# Reshaping a Nanobody Interface against a DUF4440 Protein

The target is a DUF4440 domain-containing protein from unclassified Acidobacteriota. The site considered here comprises a loop and the helix that follows it.

Target sequence: MLTAKRAAVASTLLILGFITGLGARLPGQGKRDPTLEQLAREFAAAYTARDASKVAAFYADRAVVMPPDMPMVQGRENIEAYYLQGFAQSEGTLRLQPMESVIAGSSAYEAGTSSLVSVRGTGESAGKYVVVYERVRNEWKIVYDIFNNDPPVSR

Starting nanobody (VHH): QVQLQQSGGGLVQAGGSLRLSCAASGRLSSKSAVGWFRQAPGKEREFVGGIVWSNGFTTYADSVRGRFTISRDDAKATVYLQMNSLKPEDTAVYYCATTPYEHVFRSSSYYDIWGQGTQVTVSS

This is the structural model for those sequences.
């Protein structure tokens, strides 16, 4: 009987092909993806324009926002209400500085820093974020968004 | 421990008005919001509207927008729900509730202190 050991040379090659395919798509192709950077710029512009409906449209229908010091906000309708209420309570220019973004098939993530510069010139708040994207009908939509603030700058 | 006392409900004909009150037994935190919810027989409790205590921002469910108005009296620690152009579909037990966050949540699960409920009946 010839079936004992090395009859499966093709099986070995299939295993190596899988590993090689995975390694060819790992993060070595860049720290920031241009498509995700463009989305970050568009998000920041909508936020700065105080357009809660346009900001909410970046999110998937069942997305989750995780703001500091409060419970998670679940679903696009509630996320729109969250931004609408936030805009009534603050103002300024939002800037996002992506540090890293990665596309992995139908999923993606971006991590970076943020700042909100007051229009009245009363200061700048800084923070950091991670957003997770999912591809929905050929569009990248945010599915998770967590952020928090750095400590205020002392006088 | 704050308690909420509601008043102002009753029976009214369609097209009429009622004002509900929700009075807190003590001072509400500037980091709180008040929500109004309602529940009709056989239905789930649904969001009506709410107010952020610190800045007076209000938001409403689509079904009542333009007809209902929420206001507050800081000195009396009281929130009001003014209901105008009432419809039979507005018939429900109305509840006020507080949440210890500066945000009006639409889900009742975020509210930890509840008023006792006030019946509103709108006859055709």
């Amino acid at each position: 009987m010839l079936t004992a050991k090395r009859a499966a040379v093709a099986s070995t090659l299939l295993i190596l092909g899988f590993i090689t395919g995975l390694g060819a798509r790992l993060p070595g192709q860049g720290k920031r993806d241009p498509t995700l950077e463009q989305l970050a710029r568009e998000f920041a512009a909508a936020y700065t324009a105080r357009d809660a409906s346009k900001v909410a449209a970046f999110y998937a229908d069942r997305a989750v926002v995780m703001p500091p010091d409060m419970p998670m906000v679940q679903g696009r309708e509630n996320i729109e209400a969250y931004y609408l209420q936030g805009f009534a309570q603050s103002e300024g220019t939002l800037r996002l500085q992506p540090m890293e973004s990665v596309i992995a098939g139908s999923s993606a993530y971006e991590a970076g820093t943020s700042s909100l510069v007051s229009v009245r010139g009363t200061g700048e708040s800084a923070g950091k974020y991670v957003v997770v994207y999912e591809r929905v009908r050929n569009e990248w939509k945010i599915v998770y968004d967590i952020f928090n603030n750095d400590p205020p700058v002392s006088r | 421990q704050v308690q909420l006392q509601q008043s102002g409900g009753g029976l009214v004909q369609a097209g009429g008005s009622l004002r509900l009150s929700c009075a807190a037994s003590g001072r509400l935190s500037s980091k709180s919001a008040v929500g109004w919810f309602r529940q009709a027989p056989g239905k789930e409790r649904e969001f009506v509207g709410g107010i952020v205590w610190s800045n007076g921002f209000t938001t409403y469910a689509d079904s009542v927008r333009g007809r209902f108005t929420i206001s507050r009296d800081d000195a009396k620690a009281t929130v009001y729900l003014q209901m105008n152009s009432l419809k039979p579909e507005d018939t429900a037990v109305y509840y006020c509730a507080t949440t210890p966050y500066e945000h009006v949540f639409r889900s009742s699960s975020y509210y930890d202190i509840w008023g006792q409920g006030t019946q509103v009946t709108v006859s055709s």

All structures and binding outcomes described here are computed, and none is measured. Numbering runs sequentially along each chain rather than by an antibody scheme.

The target loop, D69 to Q74, offers nonpolar side chains and accessible backbone, while the helical face, E77 to Q89, mixes polar and nonpolar residues. The starting nanobody meets both with CDR3 and reaches the far end of the helix with CDR2. Each candidate carries one or more swaps in the incumbent, the best nanobody so far, and is ranked against it.

## 1. F105L

Binder F105, in CDR3, rests against target M70 and P71. With leucine in its place, the candidate ranks far worse and is dropped. The model finds no reliable binding arrangement, which suggests that hydrophobicity alone cannot replace the size and shape of the phenyl ring.

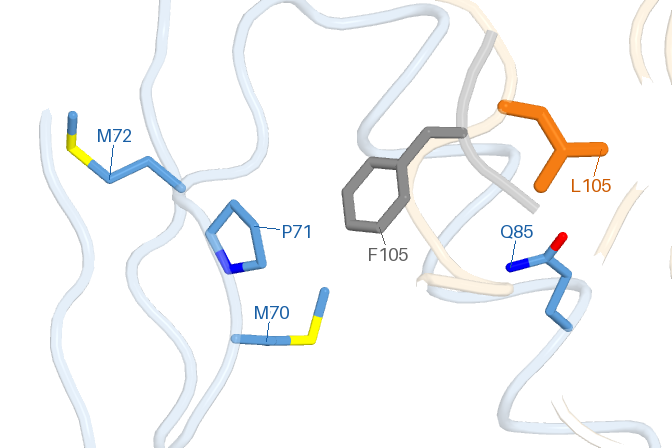
F105L beside target M70, P71, M72 and Q85, with the old side chain in gray, the new one in orange and target residues in blue. Only one of the repeated predictions is pictured each time, with dashes for its possible hydrogen bonds; the discussion ignores those that don't recur across predictions.

## 2. H103F

Binder H103, also in CDR3, contacts target M70, Y82 and Q85 and hydrogen-bonds to Q85. Phenylalanine ranks about the same, so histidine stays. The new ring keeps the same neighbours without the hydrogen bond, implying that the bond is dispensable or offset by nonpolar contact.

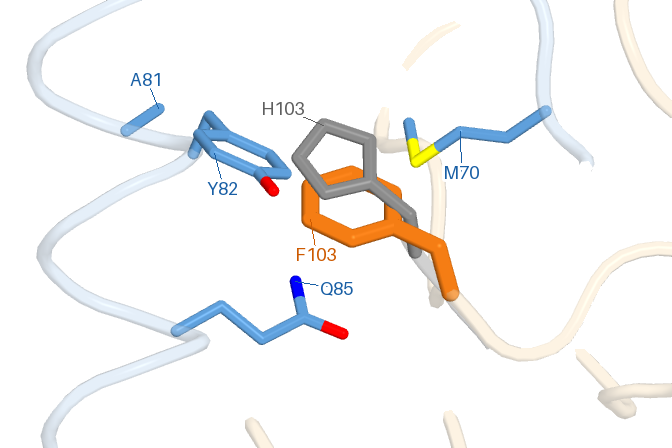
H103F among target M70, A81, Y82 and Q85.

## 3. R106V

The binder's CDR3 residue R106 only grazes target N78 and A81. The valine candidate is far more likely to bind, by the model, and becomes the incumbent.

V106 settles against target A81. Elsewhere, binder F57 reaches target Q89, binder S107 hydrogen-bonds to target N78, and binder Y110 adds a hydrogen bond to the backbone of target Q74. Replacing a long, charged side chain with a compact, nonpolar one probably lets CDR3 sit more closely against the helix.

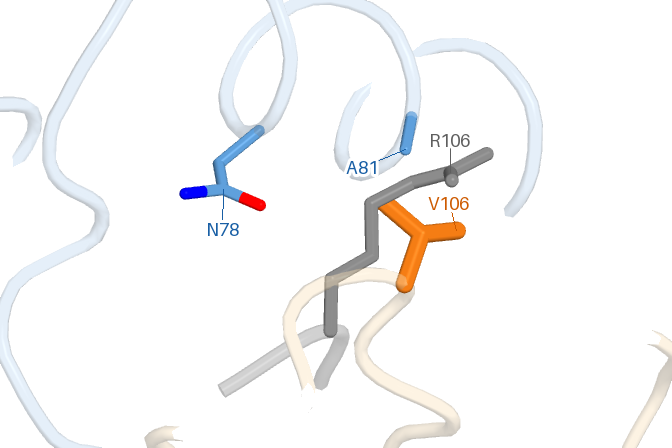
R106V next to target N78 and A81.

## 4. Y110F

Binder Y110, late in CDR3, lies against target P71 and hydrogen-bonds to the target backbone at M72 and Q74. Phenylalanine, which lacks only the hydroxyl, ranks far worse and is not kept. The complex can no longer be modelled with confidence, so the hydroxyl appears to anchor the nanobody to the target loop.

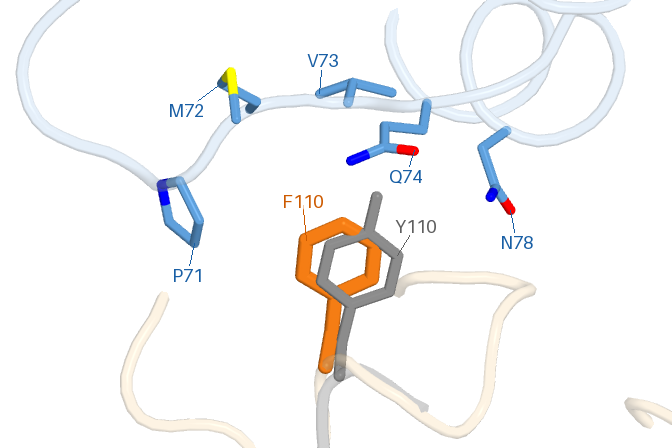
Y110F alongside target P71 to Q74 and N78.

## 5. Y101N/Y110N

Both of these CDR3 tyrosines touch target P71, and Y110 also bonds to the target backbone at M72 and Q74. Changing both to asparagine gives a far worse ranking, and the incumbent stands. No dependable placement emerges. Asparagine is probably too short to stand in for tyrosine, although the effects of the two swaps cannot be separated.

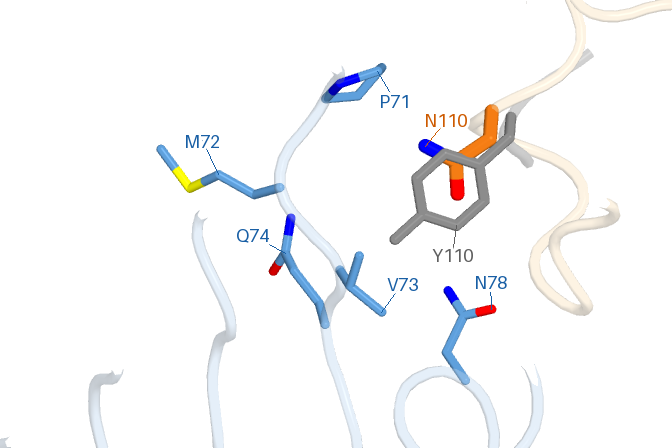
The Y110N swap with target P71 to Q74 and N78.

## 6. Y101N/V106T

Binder Y101 touches target P71, while binder V106 sits against target A81. By the model, this pair of swaps makes binding far less likely, and neither is retained. The nanobody's position becomes uncertain. Each swap puts a polar group at a nonpolar contact, so either or both could be responsible.

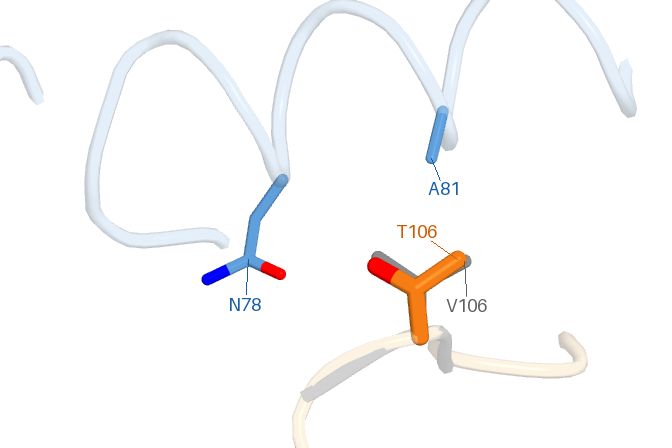
V106T near target N78 and A81, with the candidate superimposed on the incumbent's pose.

## 7. F105M

Methionine replaces the binder's F105 ring, which contacts target M70 and P71. The result ranks far worse, leaving the incumbent unchanged. As with leucine, the model cannot place the nanobody reliably. A flexible chain seems a poor substitute for a flat, rigid ring here.

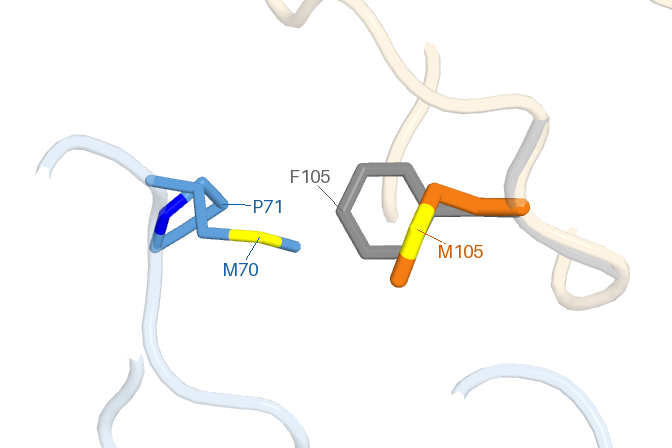
F105M by target M70 and P71, with the candidate overlaid on the incumbent's pose.

## 8. Y110E

Glutamate takes the place of binder Y110, which meets target P71 and the backbone of target M72 and Q74. This candidate ranks far worse and is set aside, yielding no trustworthy complex. Glutamate has no ring and, when charged, cannot donate a hydrogen bond from its side chain, which plausibly explains the loss.

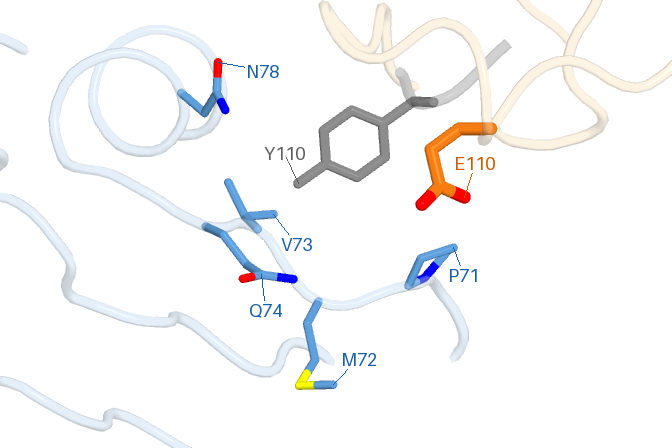
Y110E facing target P71 to Q74 and N78.

## 9. H103V

Binder H103 still lies among target M70, Y82 and Q85, with a hydrogen bond to Q85. Valine ranks better and is carried forward.

V103 contacts target A81, Y82 and Q85, and binder F105 shifts from target P71 to V73 and N78. Binder V104 loses its backbone hydrogen bond to target Q85, and binder F57 leaves target Q89. Since phenylalanine made little difference here, the gain probably comes from valine's smaller, branched shape allowing CDR3 to resettle.

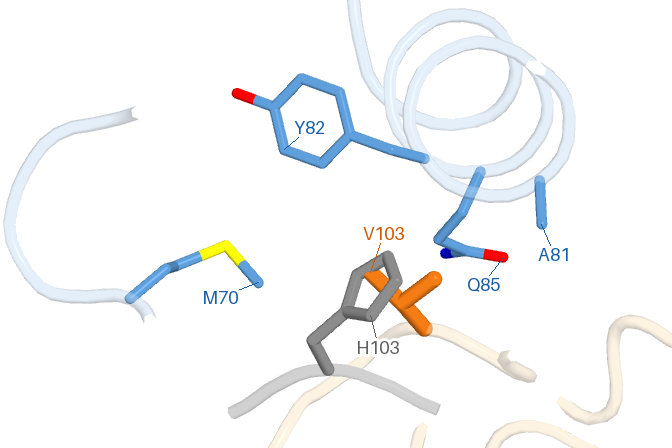
H103V amid target M70, A81, Y82 and Q85.

## 10. S107T

Binder S107, in CDR3, hydrogen-bonds to target N78 through both backbone and side chain. The model rates the threonine candidate more likely to bind, making it the new incumbent.

T107 keeps only the side-chain bond. Binder V104 regains its backbone bond to target Q85, while binder V103 loses contact with target A81. Threonine preserves the hydroxyl, and its branching may steady the local conformation.

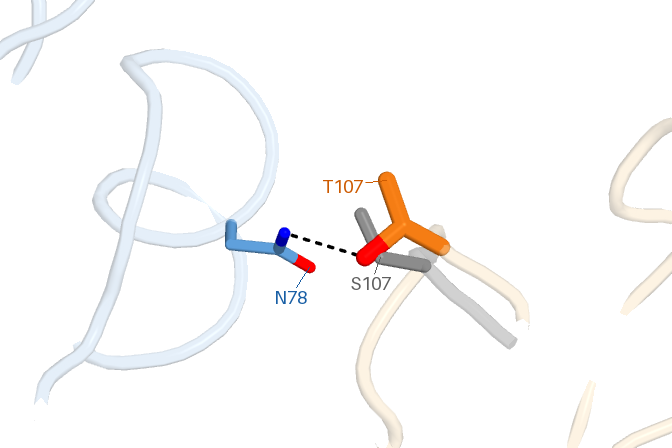
S107T beside target N78.

## 11. F57N

In CDR2, binder F57 covers target L84, Q85 and A88. Asparagine leaves the ranking essentially level, so F57 remains.

N57 merely brushes target Q85 and A88. Binder V103 recovers target A81, but binder V104 loses its bond to target Q85 and binder V106 its packing against target N78. The ring's contact with the helix apparently contributes little overall.

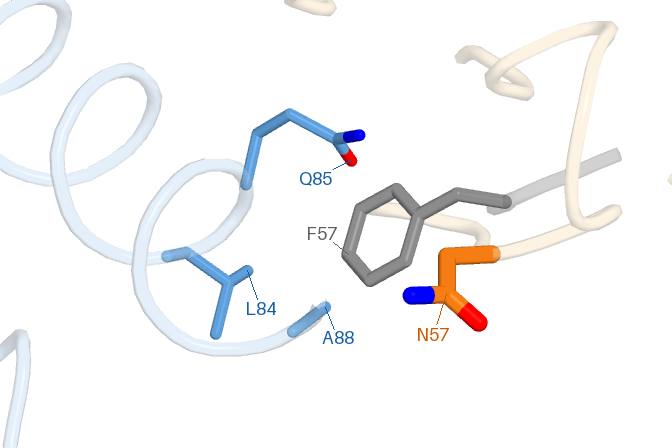
F57N opposite target L84, Q85 and A88.

## 12. V52T/N55T

These CDR2 residues lie at the rim, where binder V52 skims target Q85 and binder N55 skims target Q89. The double swap ranks about the same and is not adopted.

T52 stays in light contact with target Q85, and T55 with target Q85 and Q89. CDR3 contacts shift as they do with F57N. Both positions seem too peripheral for these modest changes to matter.

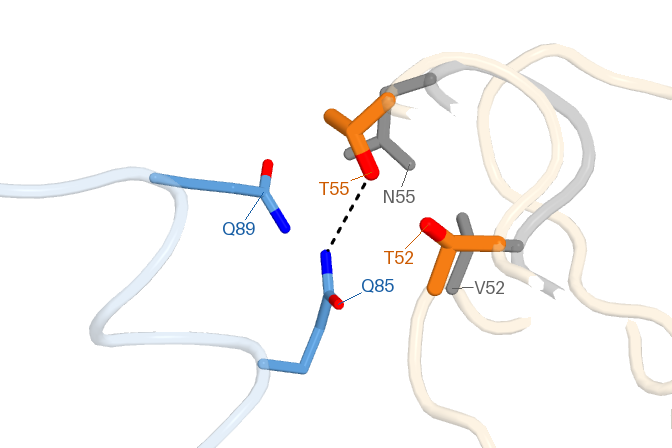
V52T/N55T near target Q85 and Q89.

## 13. F105W

Binder F105 now nestles against target M70, V73 and N78. With tryptophan, the nanobody is far less likely to bind, by the model, and phenylalanine is retained.

W105 touches the same residues, and only the packing of binder V106 against target N78 disappears. The contacts do not explain so large a drop, though the bulkier ring may strain a space suited to phenylalanine.

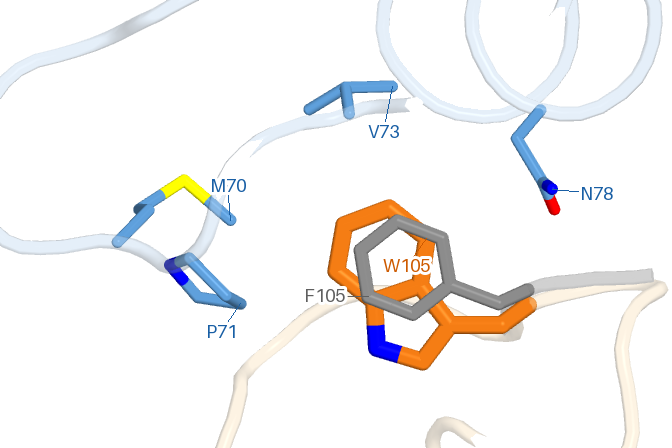
F105W among target M70, P71, V73 and N78.

## 14. Y101G

Glycine removes the side chain of binder Y101, which leans on target P71. The ranking is far worse, and the incumbent holds. G101 makes no persistent contact with the target. Aromatic rings stack well against proline, so losing that surface is a likely cause, perhaps compounded by a more flexible backbone.

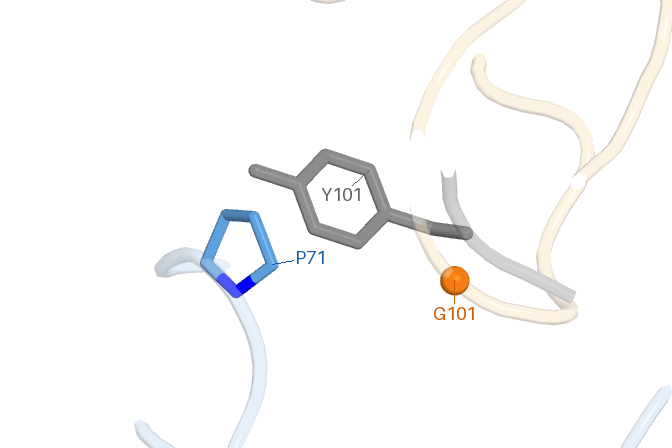
Y101G next to target P71.

## 15. V106I

Binder V106 now contacts target E77 and N78, and its backbone hydrogen-bonds to N78. Isoleucine, one carbon larger, ranks worse and is discarded. I106 keeps the backbone bond and the contact with target E77 but no longer fits against target N78. The position appears to have little room beyond valine.

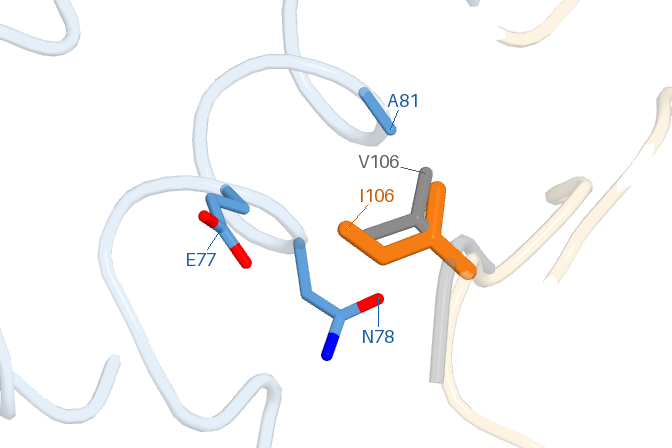
V106I beside target E77, N78 and A81.

## 16. T99I/Y101W

In CDR3, binder T99 has no lasting contact with the target, and binder Y101 touches target P71. Together the swaps rank better, and both are kept.

W101 spans target M70 and P71, while I99 remains without stable target contact. Binder V103 trades target Y82 for M70, and binder Y110 loses its contact with target P71. The broader ring may cover the loop more fully, but I99 could also shape CDR3 indirectly, so neither swap earns the credit alone.

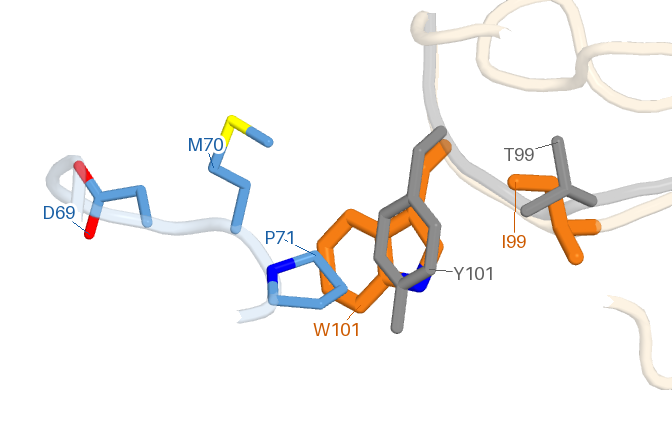
T99I/Y101W with target D69, M70 and P71.

## The final design and what the target favors

The best design overall is T99I/Y101W/H103V/R106V/S107T. It ranks far better than the starting nanobody, and its interface is predicted with confidence.

Final sequence: QVQLQQSGGGLVQAGGSLRLSCAASGRLSSKSAVGWFRQAPGKEREFVGGIVWSNGFTTYADSVRGRFTISRDDAKATVYLQMNSLKPEDTAVYYCATIPWEVVFVTSSYYDIWGQGTQVTVSS

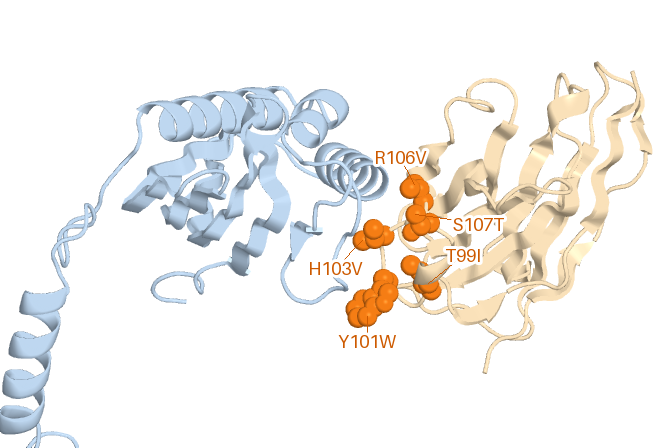
The final complex, with the target in pale blue, the binder in pale orange and side chains that differ from the start as orange spheres.

The predictions favor an interface carried by CDR3, with aromatic residues along the target loop. Binder position 101 suits a large ring over target M70 and P71, with tryptophan tested only alongside I99. Position 105 calls for phenylalanine, which ends up against target V73 and N78. Position 110 calls for tyrosine, whose hydroxyl reaches the target backbone at M72 and Q74.

Toward the helix, the predictions favor compact, branched side chains. These are valine at binder position 103, which finally touches target M70, valine at 106 against target E77 and N78, and threonine at 107 hydrogen-bonded to target N78. The backbones of binder V104 and V106 add hydrogen bonds to target Q85 and N78, respectively. CDR2 tolerates the swaps tried at 52, 55 and 57 without benefiting from them.

By the model, the changes to avoid in the binder are removing the ring at 101, altering the size or shape of F105, losing the tyrosine hydroxyl at 110, and placing a side chain larger than valine at 106.